# Mutating a minibinder against an F-box associated domain protein

The target is an F-box associated domain-containing protein from the nematode Caenorhabditis brenneri, possibly just one domain of the full protein.

Target sequence: MILQKFFPIDQLSIETRKFQDSKIPPSLLIQNHTYLDIRGANVPITLDELLLINSKAINIESLQIRPKEINKFIKLWQQGSNPRMEHLRFGYFDTEEAMKGIKHEVVPYNRRRLFKPTGLANPYEINGGLDIYRIDGVKATIKFEWDWNTSKSDMYVWFDHCVVES

The starting binder, 66 residues long: DSMIITARMPKENLEAFLEVLADAFGMTLEEFEERMESGDPEPTIVEHDDGTVTFTLIFSDAFLNR

Structure prediction before any mutation:
């Protein structure tokens, strides 16, 4: 009999140049990570696998997921999925498609907020963004950013312990 | 090389982590430990003052394609 083991991992990083037939084992994705970092071209994480990730912070370099699936992920988060997640960094998305049907507040560019996720020594500075709410009232901020050759989108979840008063 | 896995965890959790990895690659922990001893995957361990360890494994293409 094989029992599924669950145990704390502070950090897990997986780096590879290709993910052809080498899927990330689900047993690694479901562990209680503080930080999960997956690097490589065309990382093949499905929506279902993203929903299984039990990490506080998630970075997936080249996430191969469609904007409609990110939209579904955000809606499921609003209903309580990924309850430990404090920060998700993912690839570029069409803002309109990703946010379709999601009530949000546009935060002005000059509104600066400090966000300190578990395990990070220094807080992030967040300027503006799109604020949304989970069904229990927890706020999150989504930022879609474009960089020269790549895009980086972030979701920050404002648990009390992540708020830095300025 | 082909894949690098780096993990930091409480020292007492390292065996459980390796068991999960061995199972993910379709072998027993004993078999996986023998592979690490032979250098593929190549292991590196760093112990920290706070009771955690950082464990790094470098997997070759040969290992991944076996």

The site centres on a target strand running from Asp10 to Glu15, with flanking loops and a helix carrying Ser27 and Leu28. The binder lays its first strand alongside the target's, and its first helix against nearby, mostly hydrophobic side chains.

All structures and binding changes here come from a computational model judging predicted interfaces, not from measurement. Each round mutates the binder in the running best, which begins as the starting design.

## Round 1: serine in place of Ile4, lysine in place of Arg8, isoleucine in place of Phe17

The model's output for these mutations is essentially unaltered binding, so the starting design stays. Binder strand positions 4 and 8 keep their backbone hydrogen bonds to the target's Glu15, Asp10 and Gln11, bonds that need no particular side chain. In the helix, the smaller Ile17 retains the target's Phe7 but loses its Ile9 and Leu12, suggesting that phenylalanine's wider reach is dispensable.

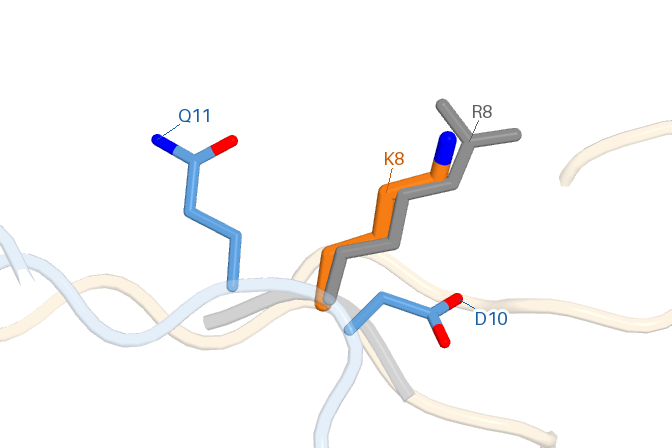
Lysine in place of Arg8 beside the target's Asp10 and Gln11, with the old side chain gray, the new one orange and target residues blue. Only one of the repeated predictions is pictured each time, with dashes for its possible hydrogen bonds; only those that persist from model to model count as bonds in the text.

## Round 2: histidine in place of Phe17, lysine in place of Glu19, methionine in place of Val20

These helix mutations appear to have little effect on predicted binding and are not kept. His17 only grazes the target's Leu12, and Met20 trades the target's Phe7 and Ser27 for Leu28 and Gln31. Reversing the charge at position 19 removes the salt bridge to the target's Lys5, so that bridge seems inessential.

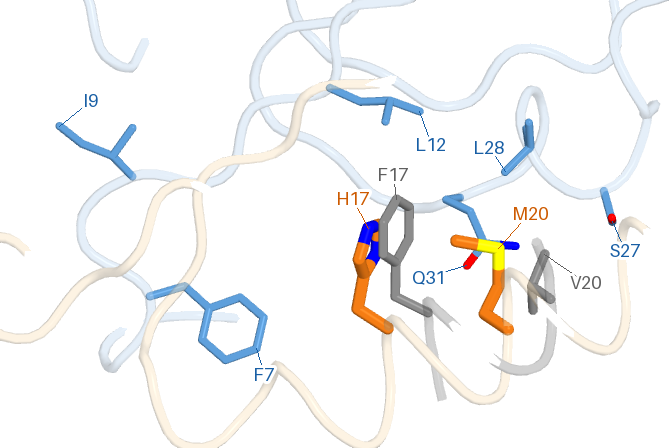
Methionine in place of Val20 and histidine in place of Phe17, with the target's Phe7, Ile9, Leu12, Ser27, Leu28 and Gln31.

## Round 3: arginine in place of Met3, methionine in place of Ala7, alanine in place of Glu19

Swapped into the running best, these changes severely impair predicted binding, and the model cannot place the binder reliably. Previously, Met3 rested on the target's Thr16, and Ala7 lightly touched its Ile9, Gln11 and Leu12. Since losing Glu19 was tolerated in round 2, the added charge or bulk on the strand is the likelier cause.

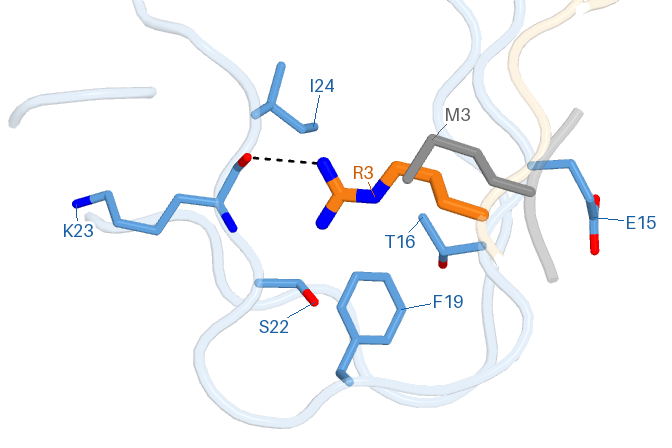
Arginine in place of Met3, with target residues including Glu15, Thr16 and Phe19.

## Round 4: asparagine in place of Ser2, lysine in place of Arg8, methionine in place of Leu21

This set is flagged as probably neutral for predicted affinity and is not adopted. Asn2 preserves the backbone hydrogen bond to the target's Thr16, Lys8 keeps the strand pairing, and Met21 covers the target's Leu28 as leucine did. Each replacement does much the same job as its predecessor.

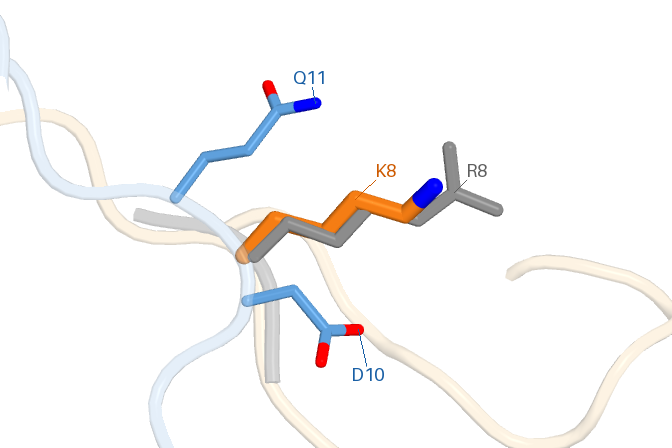
Lysine in place of Arg8, next to the target's Asp10 and Gln11.

## Round 5: glutamine in place of Arg8, aspartate in place of Phe17, methionine in place of Thr52

Against the target, this variant is predicted to perform on par with the running best, which stands. Gln8 keeps its backbone bonds while its packing moves from the target's Asp10 to Gln11. Asp17 packs only on the target's Ile9, and Met52, on the third strand, remains marginal to the interface. Evidently position 8 can do without a positive charge, and position 17 can accept a negative one.

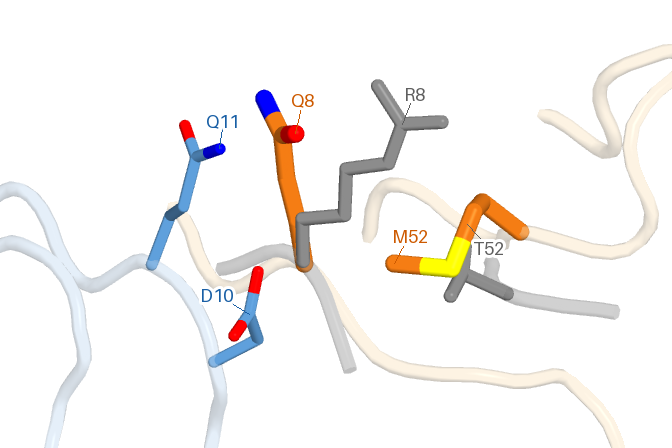
Glutamine in place of Arg8 and methionine in place of Thr52, near the target's Asp10 and Gln11.

## Round 6: tyrosine in place of Thr6, asparagine in place of Arg8, arginine in place of Thr52

The model reports impaired binding for this combination, and it is dropped. The strand pairing survives, Tyr6 adds packing on the target's Gln11 and Ser13, and Arg52 forms a salt bridge with its Asp10. These contacts do not explain the decline, a reminder that more contacts need not mean a better design.

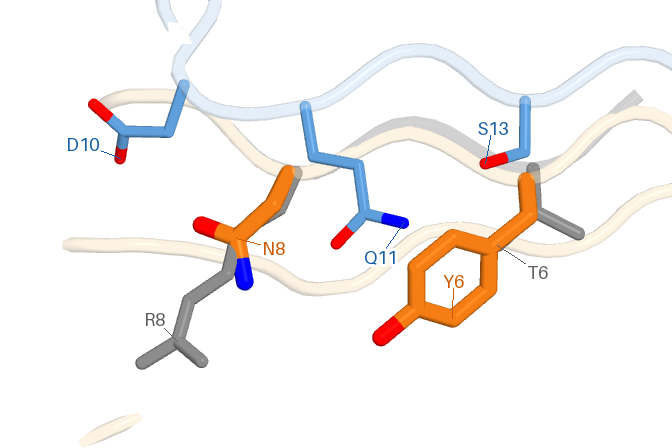
Asparagine in place of Arg8 and tyrosine in place of Thr6, with the target's Asp10, Gln11 and Ser13.

## Round 7: glutamate in place of Ala7, serine in place of Arg8, glycine in place of Ala24

These mutations appear to impair predicted binding greatly. Glu7 presses a charged side chain against the target's hydrophobic Ile9 and Leu12, which the binder's Phe17 stops covering. Ser8 loses the backbone bond to the target's Asp10, and Gly24 gives up alanine's packing on its Pro25. Burying a carboxylate is plausibly costly, as is putting flexible glycine in a helix, but their effects cannot be separated.

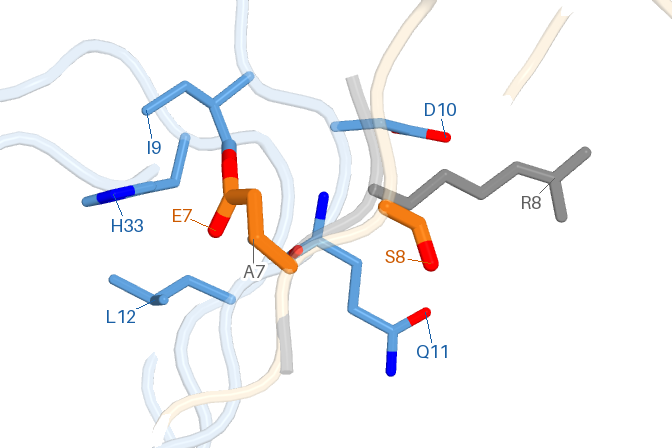
Glutamate in place of Ala7 and serine in place of Arg8, with the target's Ile9 through Leu12 and His33.

## Round 8: histidine in place of Met3, lysine in place of Met9, isoleucine in place of Ala16

Introduced into the running best, this trio weakens predicted binding. His3 gains a hydrogen bond to the target's Thr16, and Lys9, where methionine made only glancing contact, bonds to its Asp10 and His33. However, the binder's Ile16 and Asn13 both lose the target's Phe7. The branched isoleucine may fit poorly where alanine sat close, offsetting the polar gains.

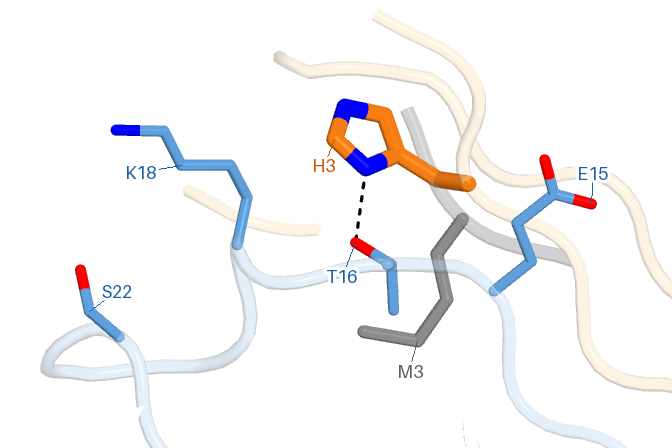
Histidine in place of Met3, with the target's Glu15, Thr16, Lys18 and Ser22.

## Round 9: alanine in place of Met9, leucine in place of Ala16, tyrosine in place of Phe17

The flag here is a possible loss of predicted affinity, and the variant is set aside. Ala9 stays peripheral, Leu16 packs on the target's Pro8 instead of Phe7, and Tyr17 loses the target's Leu12. Because position 17 has tolerated more drastic changes, extra bulk at position 16 is a reasonable suspect.

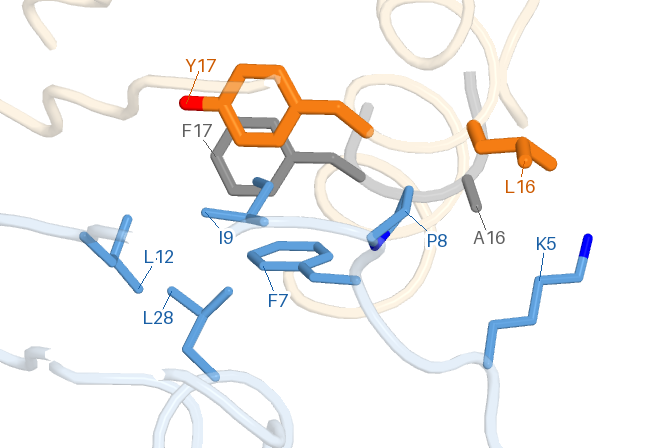
Tyrosine in place of Phe17 and leucine in place of Ala16, with target residues including Phe7, Pro8, Ile9 and Leu12.

## Round 10: lysine in place of Pro10, tyrosine in place of Ala16, aspartate in place of Glu19

This variant is expected to perform worse against the target than the running best. Asp19 maintains the salt bridge to the target's Lys5, while Lys10 loses proline's faint contacts. Tyr16, despite its size, only brushes the target's Phe7. Again a larger residue seems to fit less well than alanine, though losing proline's rigidity could also matter.

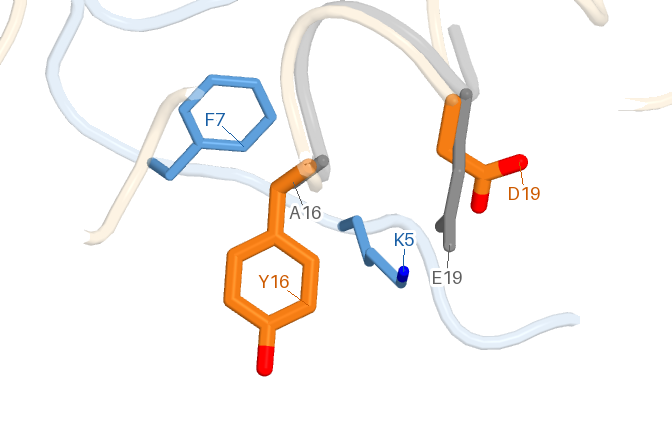
Tyrosine in place of Ala16 and aspartate in place of Glu19, by the target's Lys5 and Phe7.

## Round 11: isoleucine in place of Met3, glutamate in place of Ile5, glycine in place of Ala16

The model returns heavily impaired binding, with no dependable arrangement of the complex. The binder's Ile5 had packed on the target's Ile14, a hydrophobic partner ill suited to glutamate. Glycine also removes the methyl group that met the target's Phe7, and position 3 changes shape, so the blame may be shared.

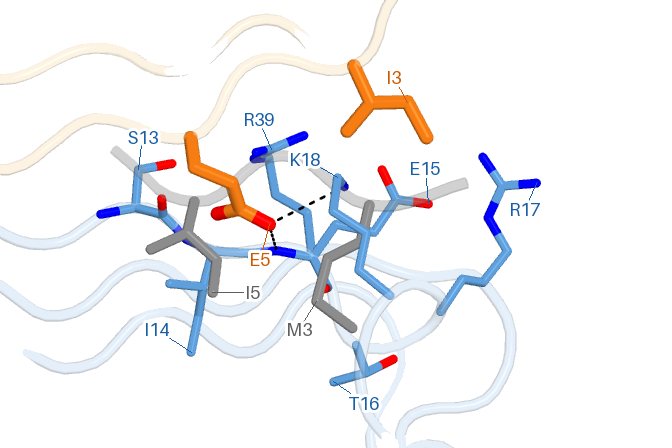
Glutamate in place of Ile5 and isoleucine in place of Met3, with the target's Ser13 through Lys18 and Arg39.

## Round 12: histidine in place of Arg8, isoleucine in place of Met9, glutamate in place of Phe17

Together these mutations appear to improve predicted binding, and all three enter the running best. Glu17 leaves phenylalanine's hydrophobic partners to pack on and hydrogen-bond with the target's His33, a good partner for a carboxylate. The shorter aspartate of round 5 made no such bond. His8 packs on and pairs with the target's Gln11, releasing Asp10, while the binder's Ile9 makes only light contacts.

Elsewhere, the binder's Ser2 switches its backbone bond from the target's Thr16 to Arg17. The His33 bond is an appealing explanation, but no mutation is tested alone.

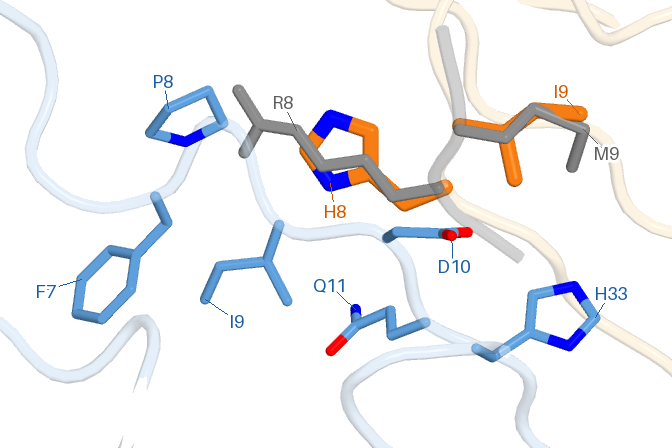
Histidine in place of Arg8 and isoleucine in place of Met9, with the target's Phe7 through Gln11 and His33.

## Round 13: tryptophan in place of Met3, glutamine in place of Ile9, valine in place of Phe25

Placed in the new running best, these changes impair predicted binding and are discarded. Met3 had come to rest on the target's Ile14, which tryptophan abandons for Thr16, Ser22 and Pro25. Gln9 remains peripheral, and Val25 loses the helix phenylalanine's packing on the target's Pro25. Disturbing these hydrophobic contacts may account for the decline.

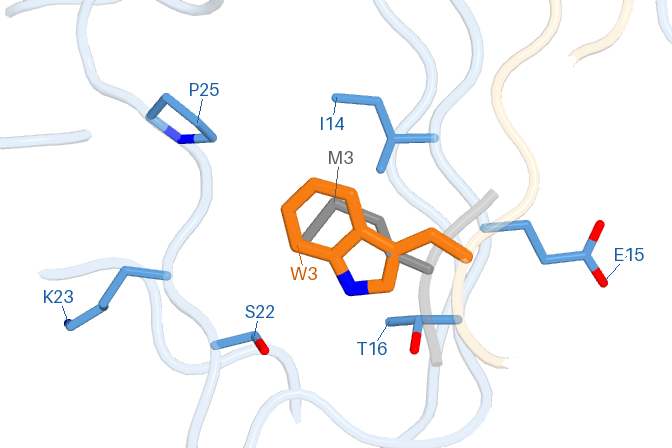
Tryptophan in place of Met3, with target residues including Ile14, Thr16, Ser22 and Pro25.

## Round 14: serine in place of Asp1, glycine in place of Ser2, isoleucine in place of Val20

These mutations are flagged as likely leaving predicted affinity unchanged, and none is carried forward. Ser1 skims the target's Arg17 and Lys18 as aspartate did, and Gly2 loses the backbone bond to Arg17. Ile20, like the valine in the running best, packs on the target's Gln31. The N-terminal bond thus looks expendable.

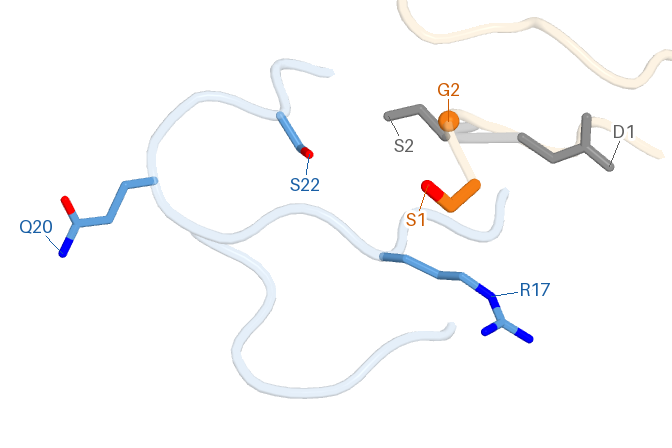
Glycine in place of Ser2 and serine in place of Asp1, with the target's Arg17, Gln20 and Ser22.

## Round 15: asparagine in place of Met3, isoleucine in place of His8, tyrosine in place of Asp50

Against the target, this variant is predicted to perform far worse than the running best. Ile8 preserves histidine's contacts with the target's Gln11, and Tyr50, in a loop, newly reaches the target's Ile2. Asn3 exchanges packing on the target's Ile14 for a hydrogen bond to Thr16. That loss of hydrophobic cover is a plausible cause, though unproven.

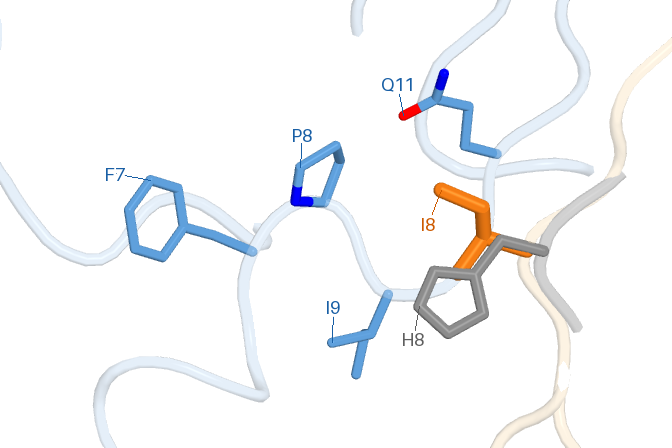
Isoleucine in place of His8, with the target's Phe7, Pro8, Ile9 and Gln11.

## Round 16: threonine in place of Met3, aspartate in place of Ile4, lysine in place of Ile5

The model's output is sharply impaired binding, and no trustworthy complex emerges. The binder's Met3 and Ile5 had both covered the target's Ile14, while Ile4 paired with its Glu15 and packed on Arg17. Making this whole stretch polar or charged probably removes the hydrophobic support for strand pairing.

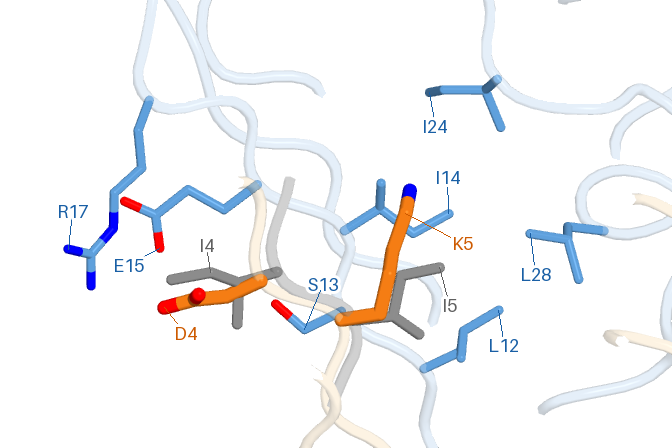
Aspartate in place of Ile4 and lysine in place of Ile5, laid onto the earlier design's pose, with target residues including Ile14, Glu15 and Arg17.

## Round 17: serine in place of Asp1, glycine in place of Ser2, asparagine in place of Leu57

These mutations appear to improve predicted binding greatly, and all are kept. Ser1 and Gly2 now make backbone hydrogen bonds to the target's Gln20 and Ser22, replacing the link to Arg17. The binder's Met3 gains the target's Pro25 and Ile4 gains its Phe19, although Ile5 leaves Ile14 and His8 shifts its packing from Gln11 to the target's Ile9.

The same N-terminal pair gave no gain in round 14, alongside isoleucine at position 20. Position 57, on the third strand, has no stable target contact before or after, so any contribution from asparagine is presumably indirect.

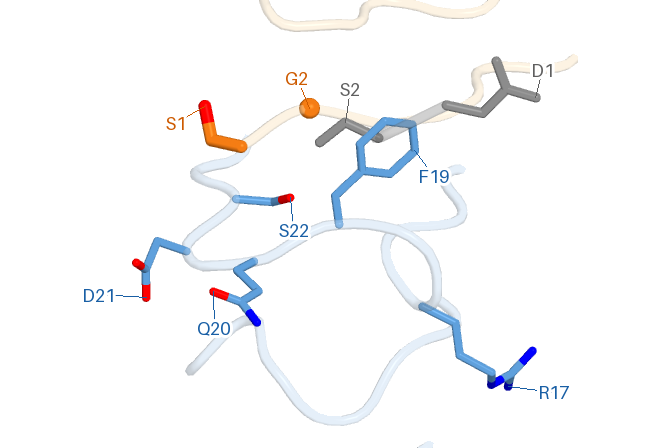
Glycine in place of Ser2 and serine in place of Asp1, with the target's Arg17 and Phe19 through Ser22.

## The final design

The round 17 variant is the overall best. It combines the mutations of rounds 12 and 17, has a confidently modelled interface, and is predicted to bind far better than the starting design.

Final sequence: SGMIITAHIPKENLEAELEVLADAFGMTLEEFEERMESGDPEPTIVEHDDGTVTFTNIFSDAFLNR

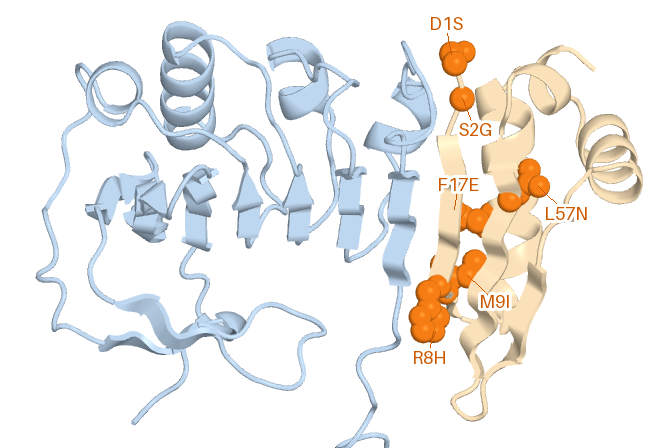
The whole final complex, with the target pale blue, the binder pale orange and side chains that differ from the start as orange spheres.

## What this target wants from a binder

The predictions favor strand pairing, with the backbone of binder positions 4, 6 and 8 bonded to the target's Glu15, Ser13 and Gln11. Side chains can vary at positions 4 and 8, but the favored strand keeps methionine at 3, against the target's Ile14 and Pro25, hydrophobic isoleucine at 5 and small alanine at 7. Ahead of it, Ser1 and Gly2 bond to the target's loop in the design carrying Asn57.

In the helix, the predictions favor alanine at 16, glutamate at 17 for the target's His33, and nonpolar residues at 20, 21, 24 and 25 against its Gln31, Leu28 and Pro25.

They disfavor charge at binder positions 5 and 7 and any tested replacement of Met3 or Ala16, and new salt bridges to the target's Asp10 bring no net predicted gain. Because mutations always arrive in groups, each of these preferences remains an inference.